Reading a nanobody interface with an acyl carrier protein

The target is an acyl carrier protein, or possibly one domain of it, from an unclassified Streptomyces: MDTPASPQSPRTASPQAPGTSDLITGMLVDKFEVDRAAVTPDALMTDLLVDSLMAVELAVTLKDELKVVVTEDELRELPFAEFASRVDGRRGR

The starting binder is a nanobody (VHH) of 122 residues: QVQLVETGGGLVQAGGSLRLSCAASGNTFSIIAMGWYRQAPGKQRELVAAISIDGRTLYADSVQGRFTISRDNAKNAVYLQMNSLTPEDTAVYFCNAFLSDPSSGNALLFYWGQGTQVTVSS

Backbone model:
Amino acid sequence: MDTPASPQSPRTASPQAPGTSDLITGMLVDKFEVDRAAVTPDALMTDLLVDSLMAVELAVTLKDELKVVVTEDELRELPFAEFASRVDGRRGR
Amino acid sequence: QVQLVETGGGLVQAGGSLRLSCAASGNTFSIIAMGWYRQAPGKQRELVAAISIDGRTLYADSVQGRFTISRDNAKNAVYLQMNSLTPEDTAVYFCNAFLSDPSSGNALLFYWGQGTQVTVSS
């Protein structure tokens, strides 16, 4: 008897809201025309935001839409996955 | 603390020009960029133009070629020359300043002016 894909759990029947990674990916793609395929967990934020003014505009967007403040160092030094994790941890705070 | 004071808004006929000015005062040494955003009634605030301390610029597509942002680094001032105005440019225009604040762990902070109304009549 196999165990069917048990992690199929509609028990959490409300996860329609996009996660923080998906929200940030959408911002990058929609506002800055970043190639969605380039937004991988290991991609450096500084490589995705090739212009320092794009980084500034992302910071404004994160404050306006998610109420999250980020640092210059985070935008310059972090890969996407770690950046998104830090933003996620600050939401609702 | 940074305080921003905008001037230059007003009523202008379509095809006309306006020049907006914004001066920053206070603890301005941490400013890394300044810019202009605008907000029309019922719309979200949108970037119009930004300029970094080293002179690099960014423009919204809708204003490219018509608007020019410039900066006087000695005065911590930014200017927006707005040419070929159309009624779609009608909005409140906000100056902003972007700071990397060392006393807050290089948190990116934003200061906004009070806004200046630009109204373009047809």

The site is mostly helical. On the target, it takes in a stretch from S52 to E65 that mixes nonpolar L53, V56, A59 and V60 with charged E57, K63 and D64. A loop of V69, V70 and T71 then leads to acidic E72 and D73. Residues are numbered sequentially along each chain, not by an antibody scheme.

At the start, the binder's framework offers Y37, which hydrogen bonds to target E57, and R45, which forms a salt bridge with target D64. In CDR2, A50 and L58 rest against target L53, and R56 pairs with target D51. CDR3 covers the ground from target V56 to D73.

Every structure and effect described here comes from a computed prediction of the interface, not from measurement. Each candidate is built on the best design so far, called the reference, and compared with it. A swap always names a binder residue.

What happens with S52->I, in the binder's CDR2? The candidate is predicted to bind worse. The serine only grazes target L53, and with isoleucine there is no reliable model of the complex, so no new contacts can be read. A greasy side chain might seem a good partner for leucine, but perhaps a branched one lacks room here. The starting design remains the reference.

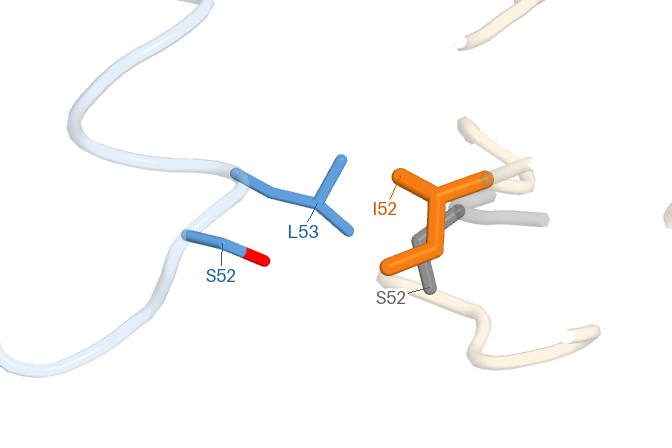
Binder S52->I beside target S52 and L53, with the old side chain in gray, the new one in orange and target residues in blue. Only one of the repeated predictions is pictured each time, with dashes for its possible hydrogen bonds; the text counts only contacts that most of the models share.

How does N106->Y, in CDR3, fare? Predicted binding is essentially unchanged, and the reference stays. Asparagine makes a backbone-to-backbone hydrogen bond with target E72 and also hydrogen bonds to target D73. Tyrosine keeps the first and loses the second, while binder F98 picks up target A59. The bond to D73 appears dispensable, and the backbone bond needs no particular side chain.

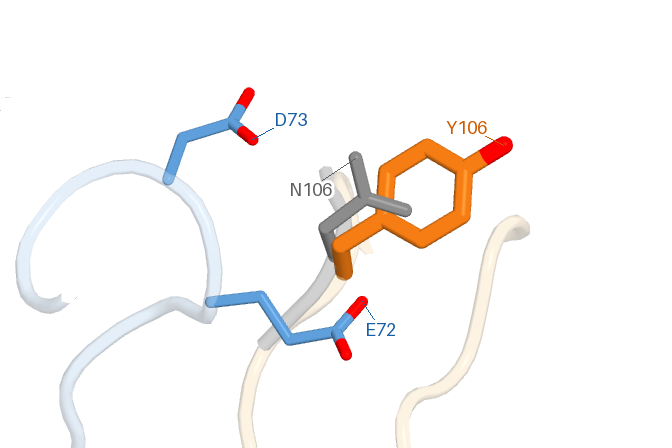
Binder N106->Y with target E72 and D73.

What about the next residue along, with A107->Q? The swap is predicted to be neutral and is not kept. Alanine lightly brushes target V69, V70 and T71, whereas the longer glutamine settles against V69. Elsewhere, binder D61 is no longer close to the like charge of target E33. Both changes sound helpful, yet they bring no clear gain.

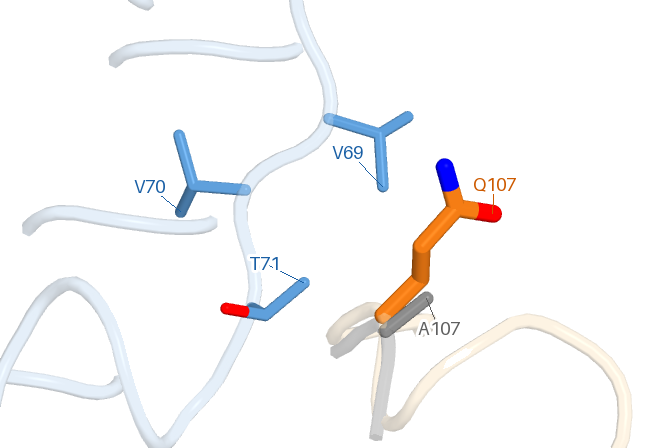
Binder A107->Q with target V69, V70 and T71.

And an aromatic ring at the same place, A107->Y? The calculation has no clear preference, so alanine stays. Tyrosine turns the light touches on target V69, V70 and T71 into real packing. Covering more surface does not guarantee a better prediction, and this loop seems to offer little reward for it.

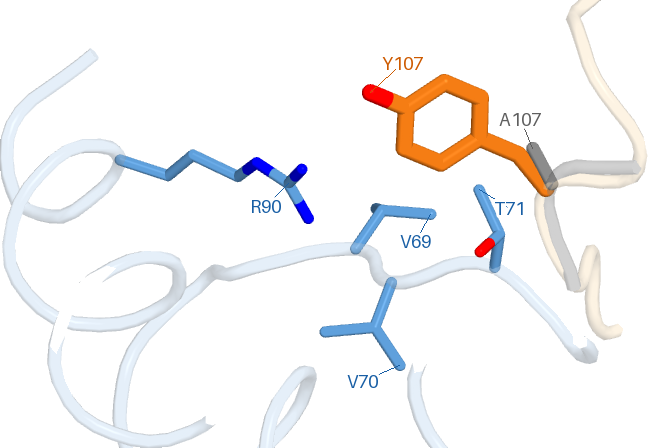
Binder A107->Y with target V69, V70, T71 and R90.

What does I51->V do in CDR2? It leaves predicted binding about where it was, and the reference with it. Isoleucine and valine both make only marginal contact with target L53. Removing one carbon from a residue so little involved plausibly leaves the interface as it is.

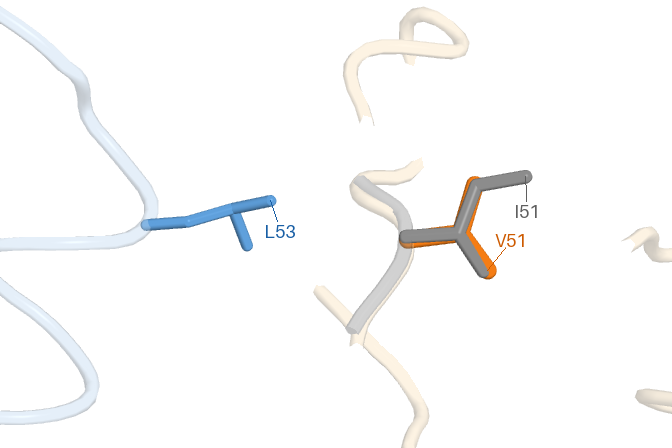
Binder I51->V with target L53.

How do two CDR3 swaps, F98->I and L108->K, fare together? The candidate is predicted to bind far worse and is set aside. In the reference, F98 lies against target V56 and V60. L108 lies against target A59, T71 and E72, and its backbone hydrogen bonds to that of target V70. The candidate yields no trustworthy pose. Putting a charge where leucine was packed could be costly, but with both residues changed, neither can be assigned the blame.

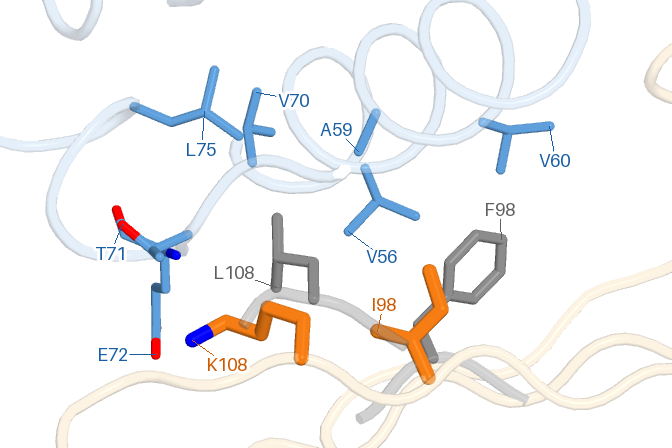
Binder F98->I and L108->K, laid onto the earlier design's pose, with target V56, A59, V60, V70, T71, E72 and L75.

What comes of pairing S103->A with N106->G, both in CDR3? Predicted binding is improved, and this candidate becomes the reference. Position 103 has no lasting contact with the target as serine or as alanine. Glycine at 106 keeps the backbone bond to target E72 and gives up the hydrogen bond to target D73. The contacts do not explain the gain. A change in the loop's preferred shape is possible, and the credit belongs to the pair.

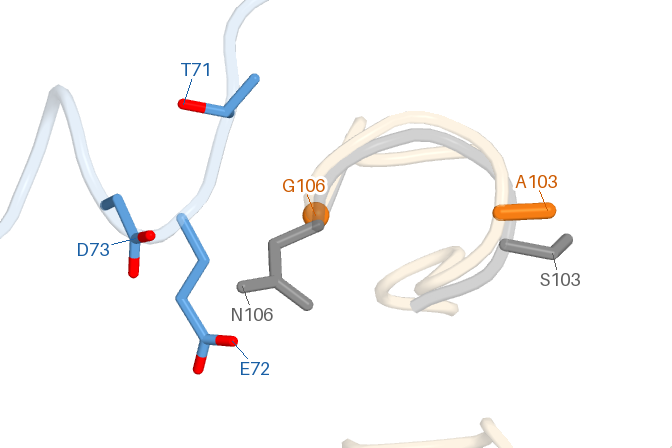
Binder S103->A and N106->G with target T71, E72 and D73.

On this new reference, what does A107->S do? It is predicted to be neutral and is not carried forward. Serine skims target V69, V70 and T71 just as alanine does. Its hydroxyl finds no hydrogen bond on the target, which fits a position that has been indifferent to uncharged replacements.

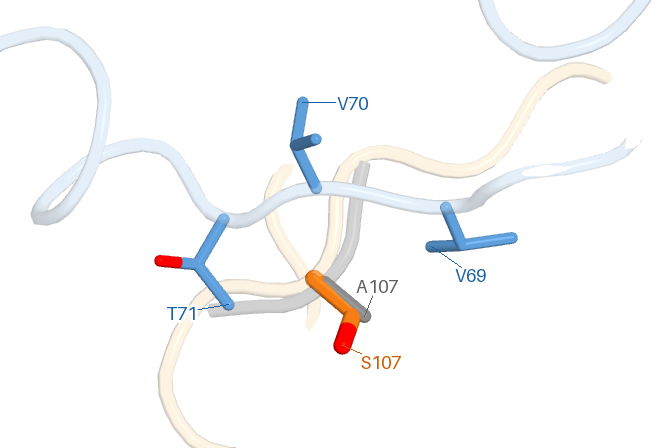
Binder A107->S with target V69, V70 and T71.

What about S104->I, in the same CDR? The calculation disfavors it, and serine stays. Neither residue holds a steady contact with the target, so contacts give no explanation. One possibility is that a bulky, branched, nonpolar side chain suits this part of the loop less well than a small polar one.

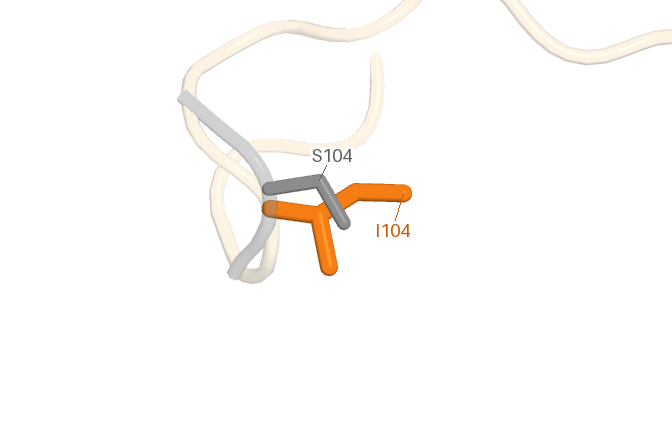
Binder S104->I, with no target residue near enough to be drawn.

How does a positive charge fare, with A107->K? This swap is predicted to destabilize the complex and is dropped. Lysine packs against target V69, where alanine only brushed the loop, and neighboring binder L108 loses its contact with target A59. Size alone is an unlikely cause, since glutamine and tyrosine were tolerated on the earlier reference. The charge, which finds no salt bridge, or the disturbance to L108 may be responsible.

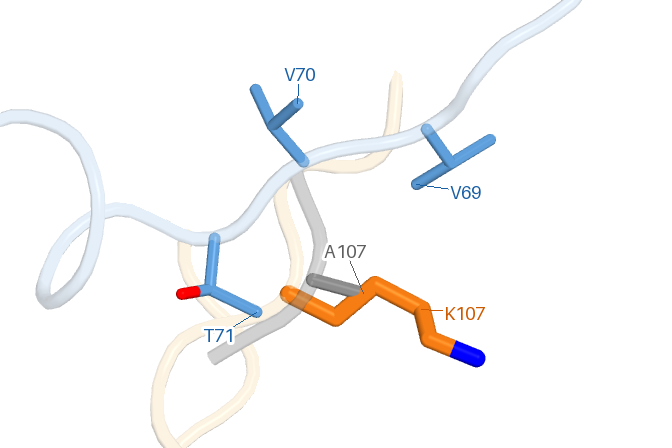
Binder A107->K with target V69, V70 and T71.

And lysine elsewhere in CDR3, with S100->K? Predicted binding is reduced, so the reference holds. Serine hydrogen bonds to target E72, while lysine lies against that glutamate and forms a salt bridge with it. Opposite charges look attractive, but a long, flexible side chain pays to be held still and to shed water. The short serine bond may simply fit this space better.

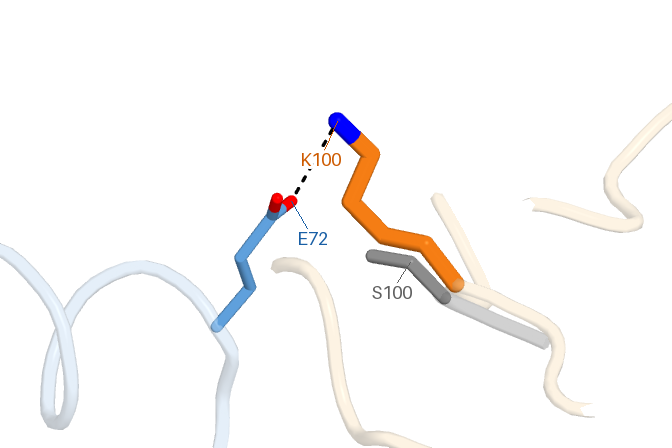
Binder S100->K with target E72.

What happens with F98->V on its own? The candidate is predicted to bind far better and becomes the reference. Phenylalanine contacts target V56 and V60, and valine contacts only V56. A large gain with less contact suggests that the ring was crowding the target helix, and that a compact nonpolar group lets the surfaces settle. This does not mean that any smaller residue will do, since isoleucine appeared here only in a strongly disfavored pair with L108->K.

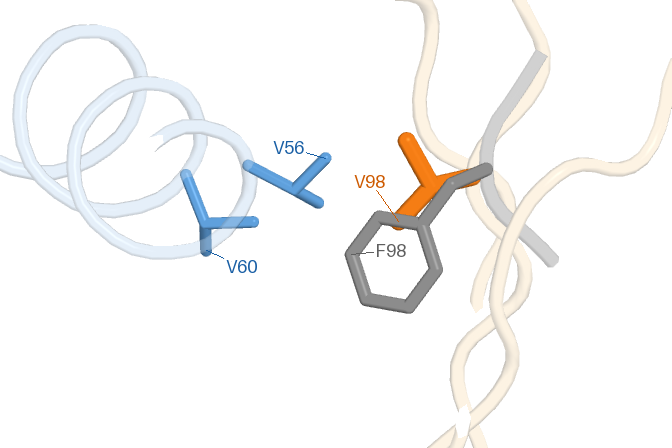
Binder F98->V with target V56 and V60.

What about L58->I in CDR2 together with S100->H in CDR3? The pair is predicted to be strongly deleterious and is not kept. Isoleucine at 58 packs against target L53 and E57, as leucine does. Histidine at 100 loses serine's hydrogen bond and packing with target E72 and scarcely reaches it, and binder L108 loses target A59. The visible damage lies in CDR3, and it echoes the lysine result at 100, but a cost from L58->I cannot be excluded.

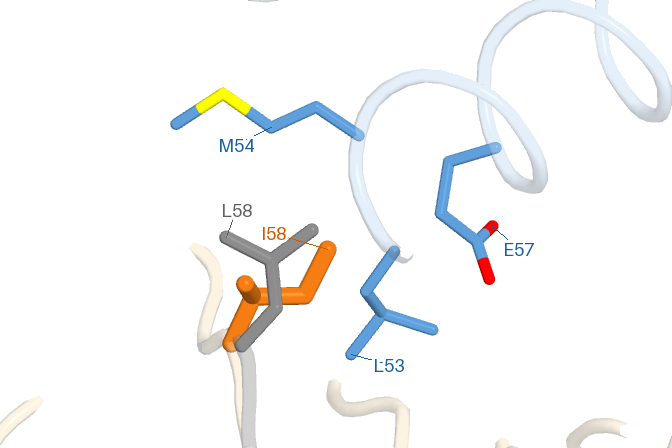
Binder L58->I with target L53, M54 and E57.

How does F110->V, toward the end of CDR3, fare? It is strongly favored by the calculation, and the candidate becomes the reference. Phenylalanine rests against target A59, V60 and K63. Valine keeps V60 and K63 and lets go of A59, while binder S100 stops packing against target E72. As at 98, the likely reading is that a ring is more than this helix face comfortably accepts, and a smaller aliphatic side chain fits it more easily.

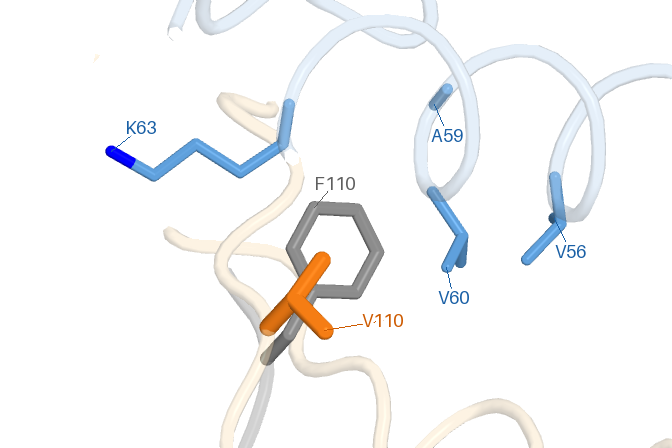
Binder F110->V with target V56, A59, V60 and K63.

What does G105->S do in CDR3? Predicted binding is about the same, so glycine stays. Glycine sits at the fringe of target T71, E72 and D73, and serine at the fringe of T71 and D73. Neither engages the target firmly, and a small side chain seems to be tolerated here.

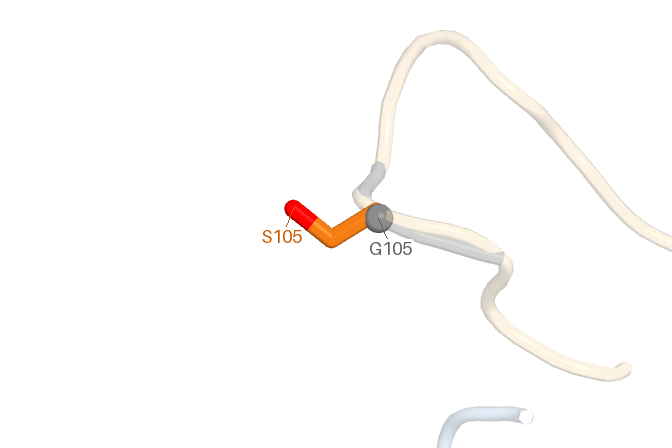
Binder G105->S, shown without target residues because none is close enough.

What if asparagine returns, with G106->N? The swap is predicted to be neutral, and the reference keeps glycine. Both residues make the backbone bond to target E72, and asparagine does not recover its hydrogen bond to target D73. Glycine is therefore not needed in this setting. That does not prove S103->A caused the earlier gain, because positions 98 and 110 have changed since then.

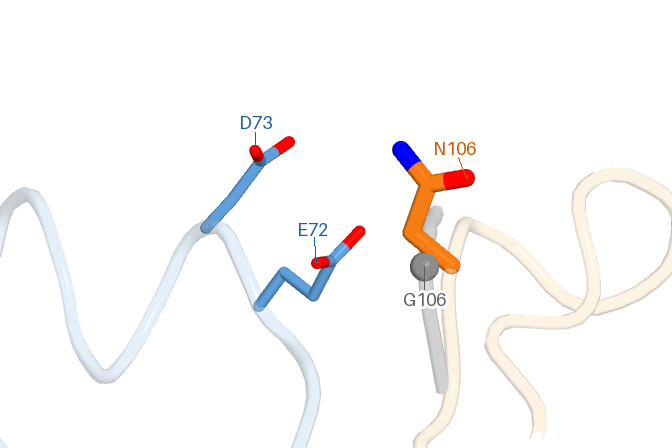
Binder G106->N with target E72 and D73.

How about I32->V in CDR1 along with V110->I in CDR3? The calculation rates the candidate about level with the reference, which stays. Position 32 loses its faint contact with target V56 and E72, while isoleucine at 110 packs against target V60 and K63 just as valine does. Unless the two effects cancel, position 110 appears to accept either branched aliphatic residue.

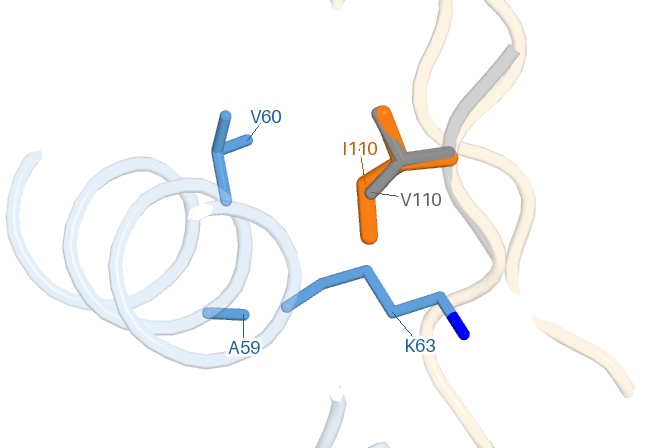
Binder V110->I with target A59, V60 and K63.

What comes of G105->A with L108->Y, both in CDR3? The candidate is predicted to bind worse and is not adopted. Alanine at 105 grazes only target T71. Tyrosine at 108 keeps target A59 and E72 and reaches V56, but loses leucine's packing on T71 and the backbone bond to V70. Elsewhere, binder S52 gains target L53 and binder L58 gains target F32, hinting at a shifted pose. The lost backbone bond is a plausible cause, though the two swaps are not separated.

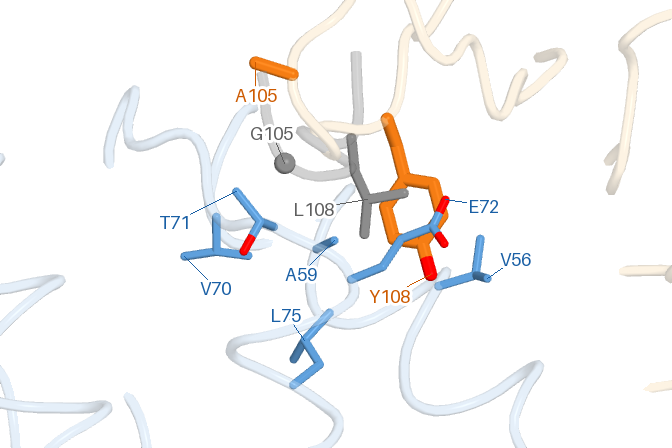
Binder G105->A and L108->Y with target V56, A59, V70, T71, E72 and L75.

The best design overall carries F98->V, S103->A, N106->G and F110->V. It is predicted to bind far better than the start, and its interface is modelled with confidence. Its sequence is: QVQLVETGGGLVQAGGSLRLSCAASGNTFSIIAMGWYRQAPGKQRELVAAISIDGRTLYADSVQGRFTISRDNAKNAVYLQMNSLTPEDTAVYFCNAVLSDPASGGALLVYWGQGTQVTVSS

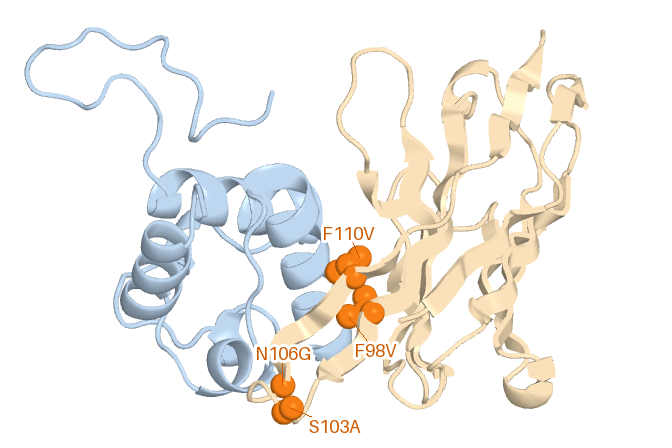
The whole final complex, with the target in pale blue, the binder in pale orange and the side chains that differ from the start as orange spheres.

So what does this target want from a binder? Against the helix face of target V56, V60 and K63, the predictions favor compact nonpolar side chains over phenylalanine, with valine at binder 98 and valine or probably isoleucine at 110. Along target V70 to E72, they favor keeping leucine at 108, with its packing and backbone bond, and serine at 100 to hydrogen bond with E72. Position 106 contributes through its backbone and accepts varied side chains.

Around this center, binder A50 and L58 cover target L53 and E57, L47 lies against E57, and W112 lies against V60. Binder Y37 hydrogen bonds to target E57, and R45 and R56 form salt bridges with target D64 and D51. These contacts hold in the final model, though none is tested by a single swap.

The predictions disfavor isoleucine at binder 52 and 104 and lysine at 100 and 107, and they disfavor every pair that replaces S100 or L108. Extra bulk at 107 earns nothing. On this surface, the calculation appears to reward side chains that fit the available room more than side chains that add contacts.